# Mutating a minibinder against a RapZ C-terminal domain-containing protein

The starting design is a 64-residue minibinder that lays two helices against a largely helical surface of its target, a RapZ C-terminal domain-containing protein from Actinomycetes. All structures and binding outcomes here are in silico predictions, with nothing measured in the laboratory.

Target sequence: MSRLIEVSSFGFGHDPAPAAHDVRDLRPFRDPHLSPEFRHMTAKDLKVRRTVMATPGVVNLVVSVLASVDAYLDAEYEGPVRIAVGCTGGRHRAPTVAIALHAVMSGFVDTARDMHPSLGALGVSYLGRGLSVSLSHRDIDKPVIQR

Starting binder sequence: SRLEDLEALAALFLRLRKSKSGRRFVDRVFQRLFDDDDDDGDDDERFDRAYRTITRRIEELRRR

Structure prediction before any mutation:
Amino acid sequence: MSRLIEVSSFGFGHDPAPAAHDVRDLRPFRDPHLSPEFRHMTAKDLKVRRTVMATPGVVNLVVSVLASVDAYLDAEYEGPVRIAVGCTGGRHRAPTVAIALHAVMSGFVDTARDMHPSLGALGVSYLGRGLSVSLSHRDIDKPVIQR
Amino acid sequence: SRLEDLEALAALFLRLRKSKSGRRFVDRVFQRLFDDDDDDGDDDERFDRAYRTITRRIEELRRR
Repeated sequence: MSRLIEVSSFGFGHDPAPAAHDVRDLRPFRDPHLSPEFRHMTAKDLKVRRTVMATPGVVNLVVSVLASVDAYLDAEYEGPVRIAVGCTGGRHRAPTVAIALHAVMSGFVDTARDMHPSLGALGVSYLGRGLSVSLSHRDIDKPVIQR
Repeated sequence: SRLEDLEALAALFLRLRKSKSGRRFVDRVFQRLFDDDDDDGDDDERFDRAYRTITRRIEELRRR
């Protein structure tokens, strides 16, 4: 039987956080947009994802979200577990973490490892779990110079 | 590869040892990987067992 996990990313600069059981604010972590080479890129590019995942504290945040999901899966509530992660623009940090959570919990080990070795290792632990994970990015395609 | 993934996992486990919540997460990851729900001992003892099991598996794979 498959439990549904819904992972979404968003930008606080665009609209309020979507409704979710766990909402994480990624604005305290270093913004890759401050580097000129990433200004016109998004988390769709692996180079952006690797840079975000190498930022101090980000792997630990991913671990903490995974623990949060385990808590909701253990609860009497049996509906979809909803996780939302946000940063200012919703283009770099939040979509990266959402992609990482999706890859890890889906057991997509190669995808997770490409972003960070710890994510590959975590993904192995989800093989055979049978979780159904959805992923959406509310603001990833919005213009860089407009928030 | 499986060896690379287990080596990364061992490194992650050591980083997570520092806090009680990290050690609990390690225990859940270990239970998933090895289908082991032996919860004898305190958090430190369970961590040591998990780490030794991972390290042993790494050594076995390196011999191939």

Along the binder's first helix, A8, L9, L12 and L16 rest on target P117, A121, L122 and V63, respectively. Binder D5 forms a salt bridge with target R113, and binder R15 hydrogen bonds to target N60.

On the second helix, binder F25 sits among target V63, L66, A67 and L122, while binder L33 meets target V124 and S125. Binder R28 pairs with target D70 and D74, and binder R32 also reaches D70.

Each mutant is made from, and compared with, the parent sequence, meaning the best design up to that point. All mutations are in the binder.

## D5M

The D5M change seems to hurt predicted binding. In the parent sequence, D5 pairs with target R113 and leans on target V124, but with methionine the binder has no reliable placement. Methionine could offer hydrophobic contact to the valine, yet it cannot complement the arginine's charge, so the lost salt bridge is a likely cause.

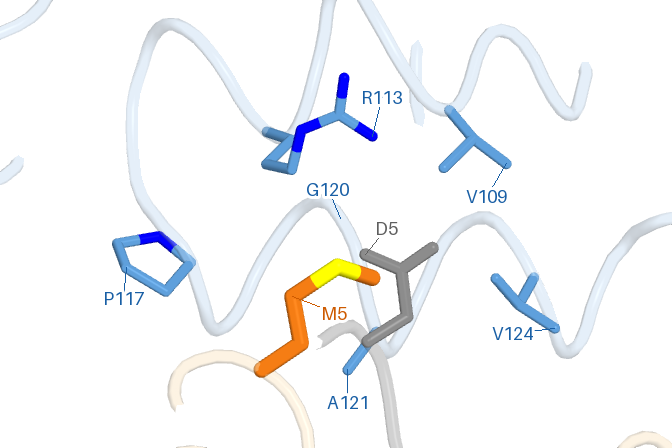
D5M, with the old side chain in gray, the new one in orange, and target residues including R113, A121 and V124 in blue. Only one of the repeated predictions is pictured each time, with dashes for its possible hydrogen bonds; a bond that most other predictions lack is treated as absent in the text.

## L33A

The predicted effect of L33A on binding, judged against the parent sequence, is a reduction. L33 lies against target V124 and S125, and once it is trimmed to a methyl group the binder's position becomes uncertain. Alanine is probably too short to cover that patch.

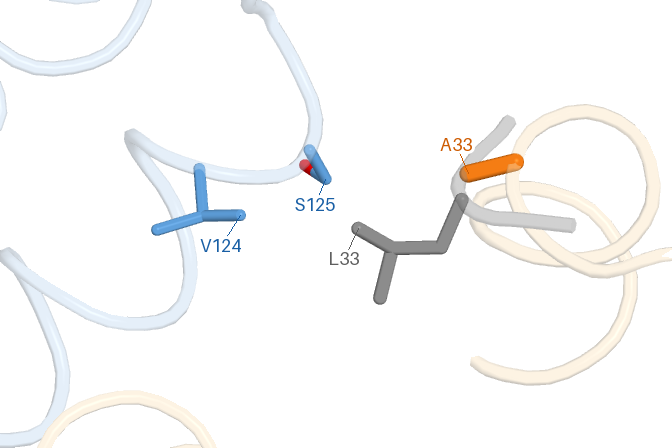
L33A overlaid on the parent pose, beside target V124 and S125.

## G22A

It seems that G22A, when placed in the parent sequence, is inconsequential for predicted binding. Neither residue makes a lasting target contact from this spot in the second helix. Alanine generally suits a helix better than glycine, but no clear benefit appears here, and G22 stays.

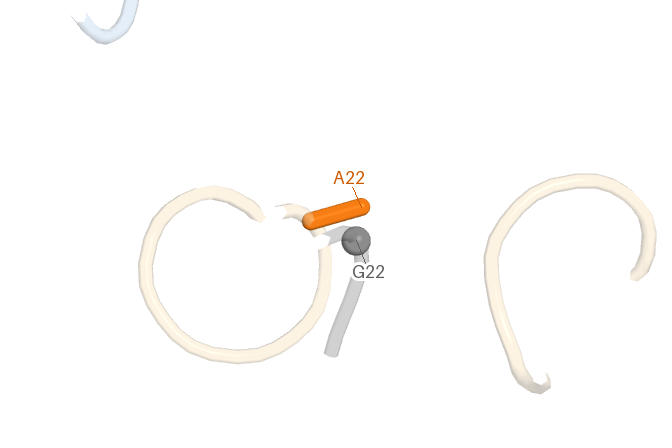
G22A, with no target residue near enough to be drawn.

## V26L

On this prediction, V26L would make binding stronger. Position 26, in the second helix, has no consistent target contact before or after, and the differences appear elsewhere. Binder R15 gains contact with target V59, and binder L16 with target N60. Meanwhile, binder R28 loses its salt bridge to target D74, and binder R32 loses both its bridge to target D70 and its contact with target Y126.

This mixed exchange does not explain the gain by itself. Leucine favors helices more than the beta-branched valine does, so it may steady the helix or adjust how it sits. V26L joins the parent sequence.

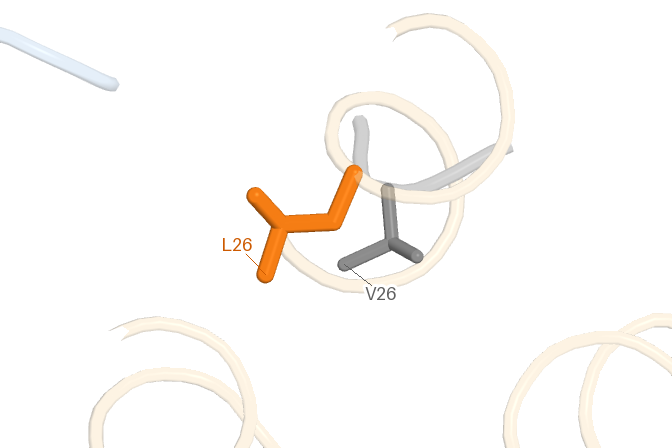
V26L, with no target residue within drawing distance.

## R32L

Predicted binding of the target deteriorates sharply after R32L. In the new parent sequence, R32 touches target R129, placing like charges close together. Leucine would remove that repulsion, yet the mutant finds no dependable binding position. The parent's contacts do not account for so large a loss, a reminder that an awkward-looking charge pair is not always worth removing.

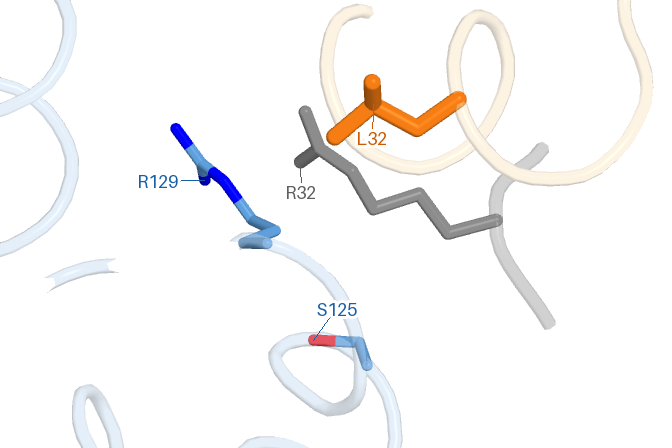
R32L overlaid on the parent pose, near target S125 and R129.

## F25M

The F25M change seems to hurt modelled binding badly. The F25 ring fills a hydrophobic patch made by target V63, L66, A67 and L122, and with methionine no convincing complex emerges. Methionine is also nonpolar, but its slender, flexible chain probably cannot stand in for a broad, rigid ring.

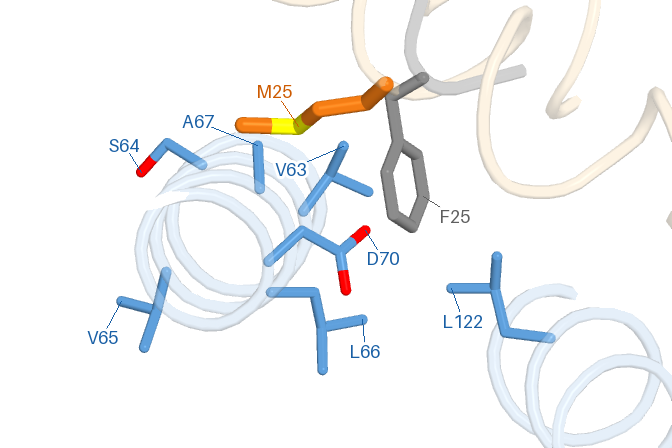
F25M superimposed on the parent pose, among target V63, L66, A67 and L122.

## L16Y

Judged against the parent sequence, the effect of L16Y is a large reduction in computed binding. L16 fits against target N60 and V63 from the first helix, whereas the tyrosine mutant cannot be placed with confidence. A long aromatic side chain with a polar tip may be more than this spot can accommodate.

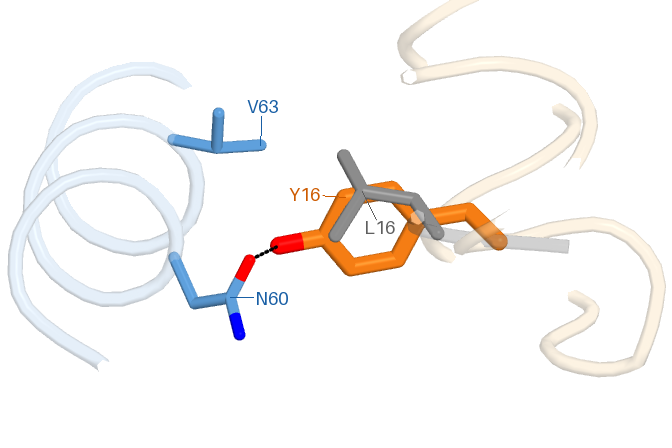
L16Y beside target N60 and V63.

## R32F

It seems that R32F is highly unfavorable to predicted binding. The contact between binder R32 and target R129 gives way to a poorly defined complex. Aromatic rings can stack against arginine, but phenylalanine fails here much as leucine does, suggesting that hydrophobic bulk is no substitute for what R32 supplies.

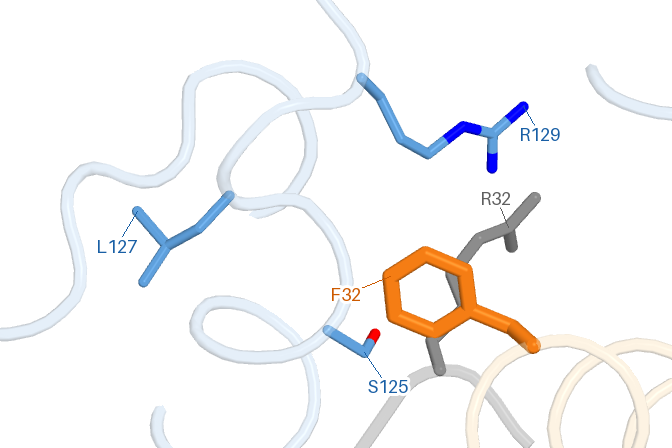
R32F laid onto the parent pose, with target S125, L127 and R129.

## L12F

On this prediction, L12F would make binding much weaker. L12 nestles against target S118 and L122, and with phenylalanine the binder has no settled position. As at position 16, a ring replaces a leucine on the contact face of the first helix, and it may hold that helix away from the target.

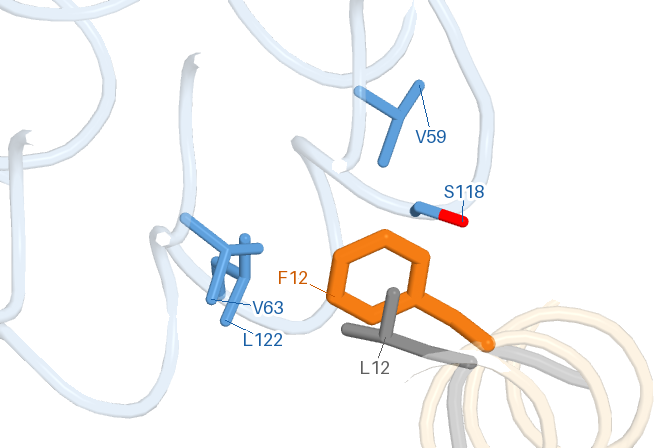
L12F overlaid on the parent pose, facing target V59, V63, S118 and L122.

## R15T

Modelled binding falls steeply after R15T. The long R15 side chain lies along target V59 and N60, while the threonine mutant lacks a credible docked arrangement. Threonine probably cannot reach as far, and it is also less comfortable in a helix. An arginine can be useful for its length even where it forms no salt bridge.

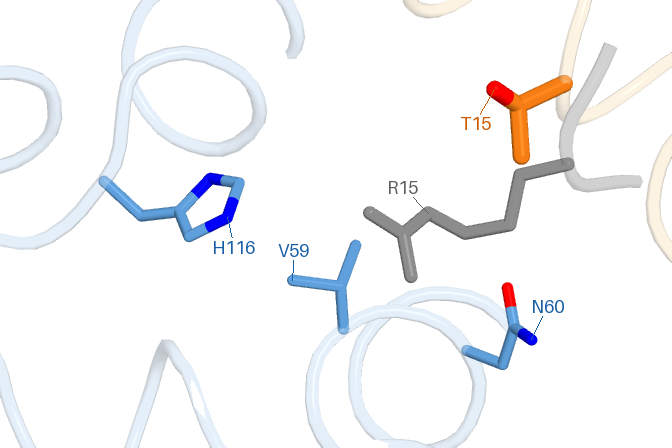
R15T near target V59, N60 and H116.

## R32N

The R32N change seems to do serious harm to predicted binding. Asparagine offers a neutral polar group where R32 meets target R129, but the binder's placement is again unresolved. Aliphatic, aromatic and small polar replacements all fare poorly. Arginine's reach or charge may matter, perhaps because acidic target D70 lies in the vicinity, although the parent sequence shows no salt bridge between them.

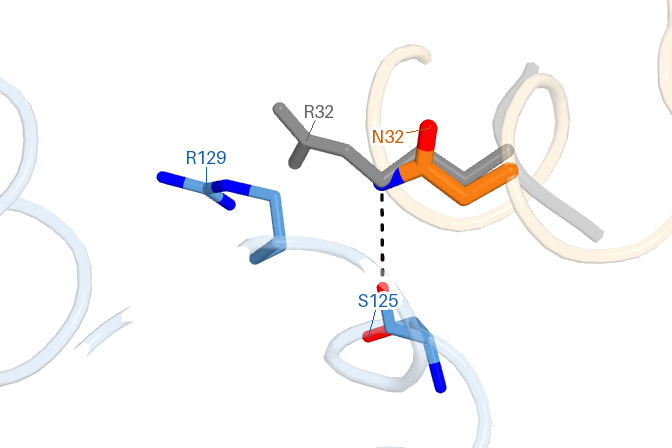
R32N beside target S125 and R129.

## F25L

The expected effect of F25L, relative to the parent sequence, is a large loss of binding. Where phenylalanine covers target V63, L66, A67 and L122, leucine yields no trustworthy fit. Together with F25M, this suggests that the patch needs the size or flatness of a ring as well as its hydrophobicity.

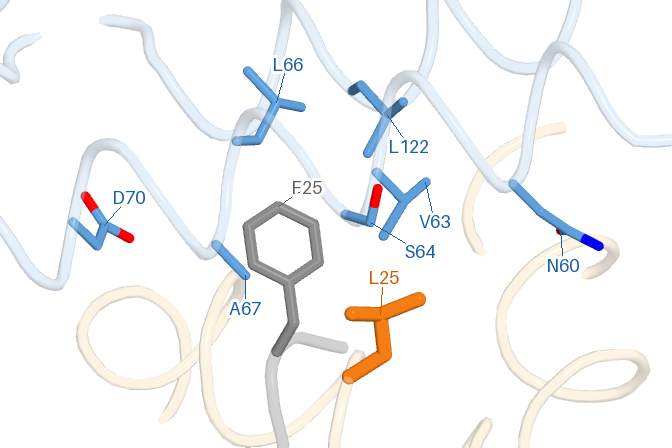
F25L among target residues including V63, L66, A67 and L122.

## A8D

Placed in the parent sequence, A8D appears very unfavorable to computed binding. The A8 methyl group sits against target P117, and with aspartate the bound arrangement is in doubt. Pressing a carboxylate against a nonpolar proline ring would strip water from the charge with little in return, which plausibly explains the loss.

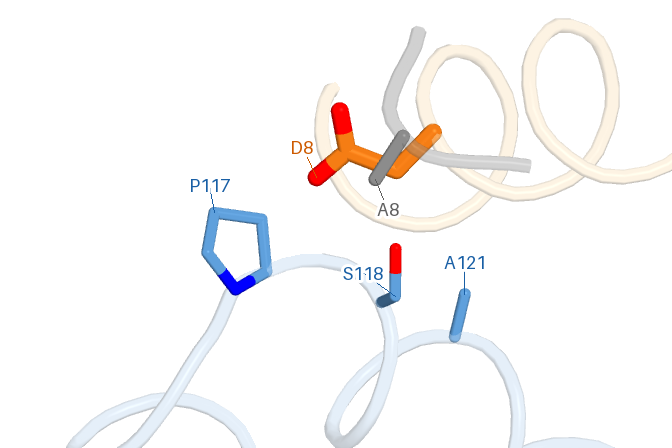
A8D facing target P117, S118 and A121.

## L14E

On this prediction, L14E would leave binding about the same. Position 14 is in the first helix, but neither leucine nor glutamate keeps in touch with the target. The contrast with A8D suggests that the cost of a new negative charge depends on where it lands. The parent sequence retains L14.

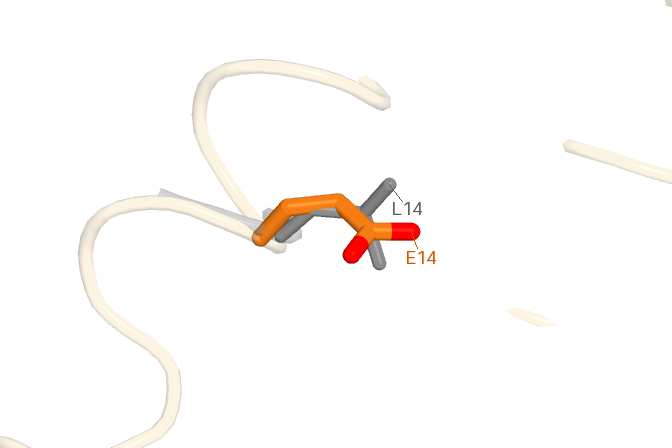
L14E, with no target residue close enough to show.

## F25A

Predicted binding deteriorates greatly after F25A. Alanine removes the whole ring that contacts target V63, L66, A67 and L122, and no well-defined complex remains. A methyl group presumably leaves most of this hydrophobic patch uncovered.

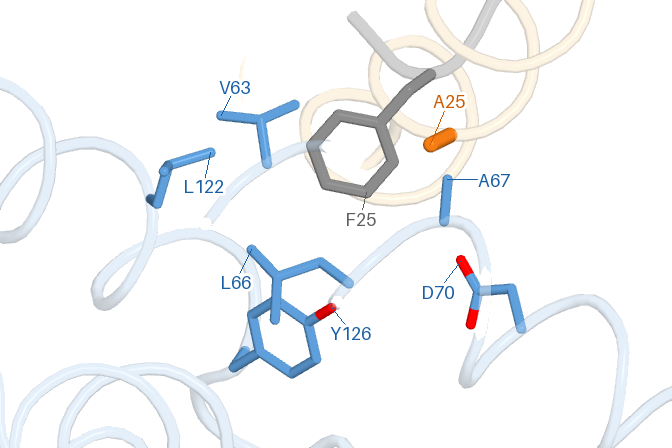
F25A with target V63, L66, A67, D70, L122 and Y126.

## R28E

The R28E change seems to hurt severely in the prediction. R28 forms a salt bridge with target D70, though it also lies near the like charge of target R129. With glutamate, the binder is no longer reliably docked. Reversing the charge probably turns attraction to D70 into repulsion, outweighing any benefit near R129.

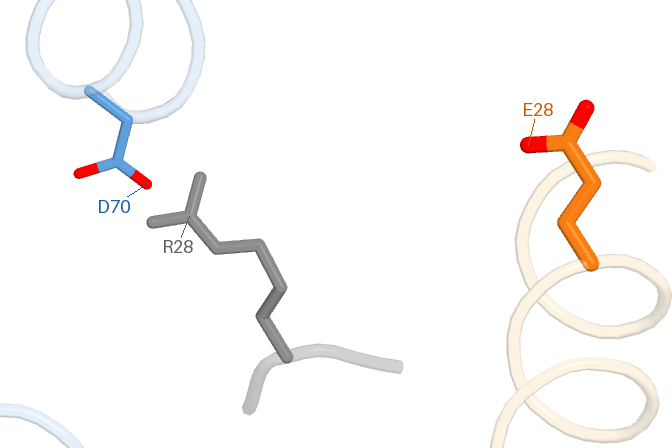
R28E superimposed on the parent pose, next to target D70.

## F25Y

The predicted effect of F25Y on binding, judged against the parent sequence, is a large improvement. Tyrosine keeps the ring's contacts with target V63, L66 and A67. It gives up target L122 but now touches target Y126 and hydrogen bonds to it. Elsewhere, binder V29 takes up contact with target L122, binder D5 meets target A121, and binder R28 regains its salt bridge to target D74. Binder R15 loses touch with target V59.

Methionine, leucine and alanine all discard the ring, whereas tyrosine preserves it and adds a hydroxyl within reach of a partner. That combination is the likely source of the gain. F25Y is carried forward alongside V26L.

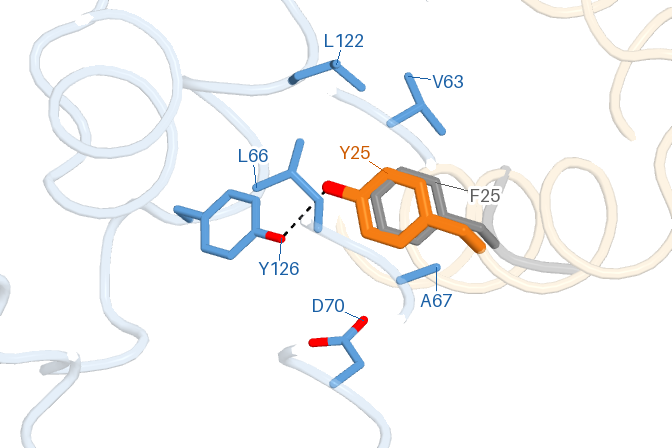
F25Y among target V63, L66, A67, D70, L122 and Y126.

## L33A with F25Y and V26L

It seems that L33A, when placed in the updated parent sequence, is strongly unfavorable to predicted binding. L33 still rests on target V124 and S125, and shortening it again leaves the binder without a clear position. The gains at positions 25 and 26 apparently do not make this contact dispensable.

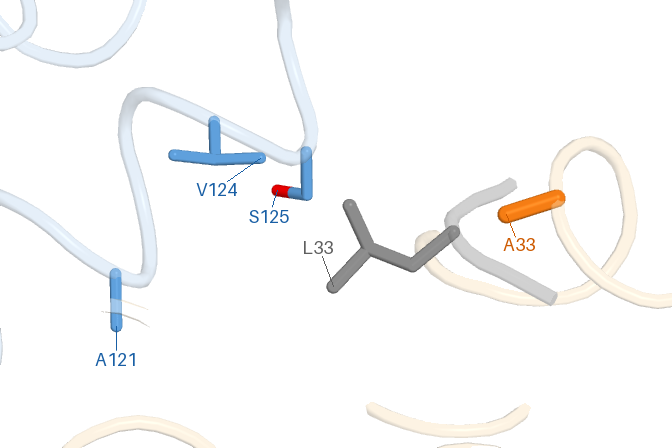
L33A near target A121, V124 and S125.

## S1I

On this prediction, S1I would make binding stronger. At the binder's N-terminus, just ahead of the first helix, serine only grazes target R113, while isoleucine settles against target A121. Binder V29 adds a contact with target S125, and binder R2 now lies against target R113 despite their like charges. The added hydrophobic contact at the edge of the interface plausibly outweighs that repulsion. S1I is kept.

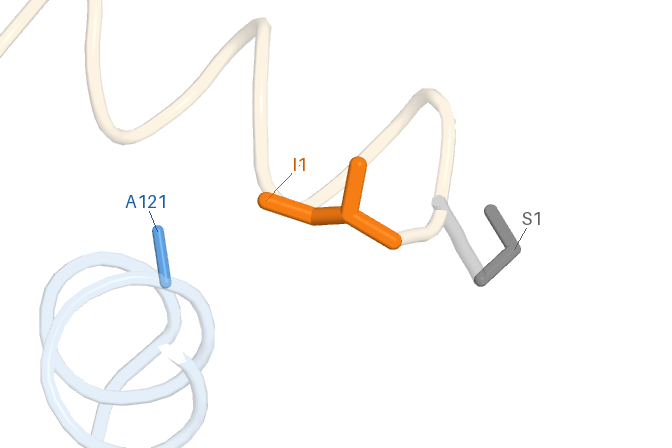
S1I beside target A121, with the previous binder laid onto the mutant's pose.

## The resulting design

The best design overall combines S1I, F25Y and V26L. Its predicted binding is far better than that of the starting design, and its interface is modelled with confidence.

Final binder sequence: IRLEDLEALAALFLRLRKSKSGRRYLDRVFQRLFDDDDDDGDDDERFDRAYRTITRRIEELRRR

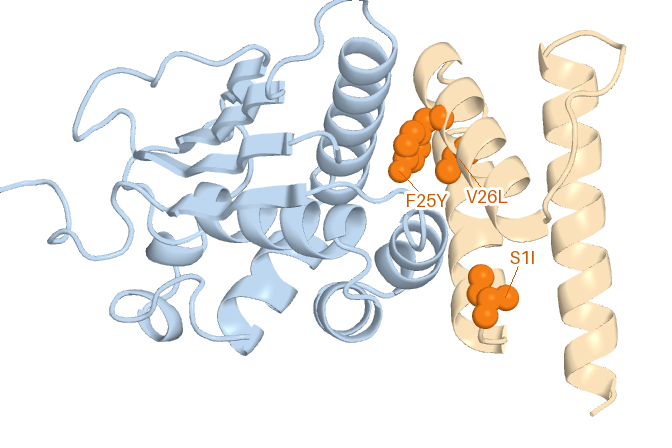
The whole final complex, with the target in pale blue, the binder in pale orange and the side chains that differ from the start as orange spheres.

## What this target wants from a binder

The predictions favor an aromatic ring at binder position 25, covering target V63, L66 and A67. Tyrosine is the best residue tried, probably because it also hydrogen bonds to target Y126. Around it, they favor leucines at binder positions 12, 16 and 33, which meet target L122, V63 and V124, and a small nonpolar residue at position 8 against target P117. Binder L9 and V29 add to this surface, though neither is tested by mutation.

The favored charges are binder D5 opposite target R113 and binder R28 opposite target D70 and D74. Arginine is also preferred at binder position 15, along target N60, and at position 32, which in the final design hydrogen bonds to the backbone of target S125. Isoleucine at position 1 extends the contact over target A121, and leucine at position 26 seems to help indirectly.

The predictions argue against removing the ring at binder position 25, putting bulky aromatics at 12 or 16, shortening 15 or 33, placing an acid at 8 or 28, or giving up the charge at 5 or 32.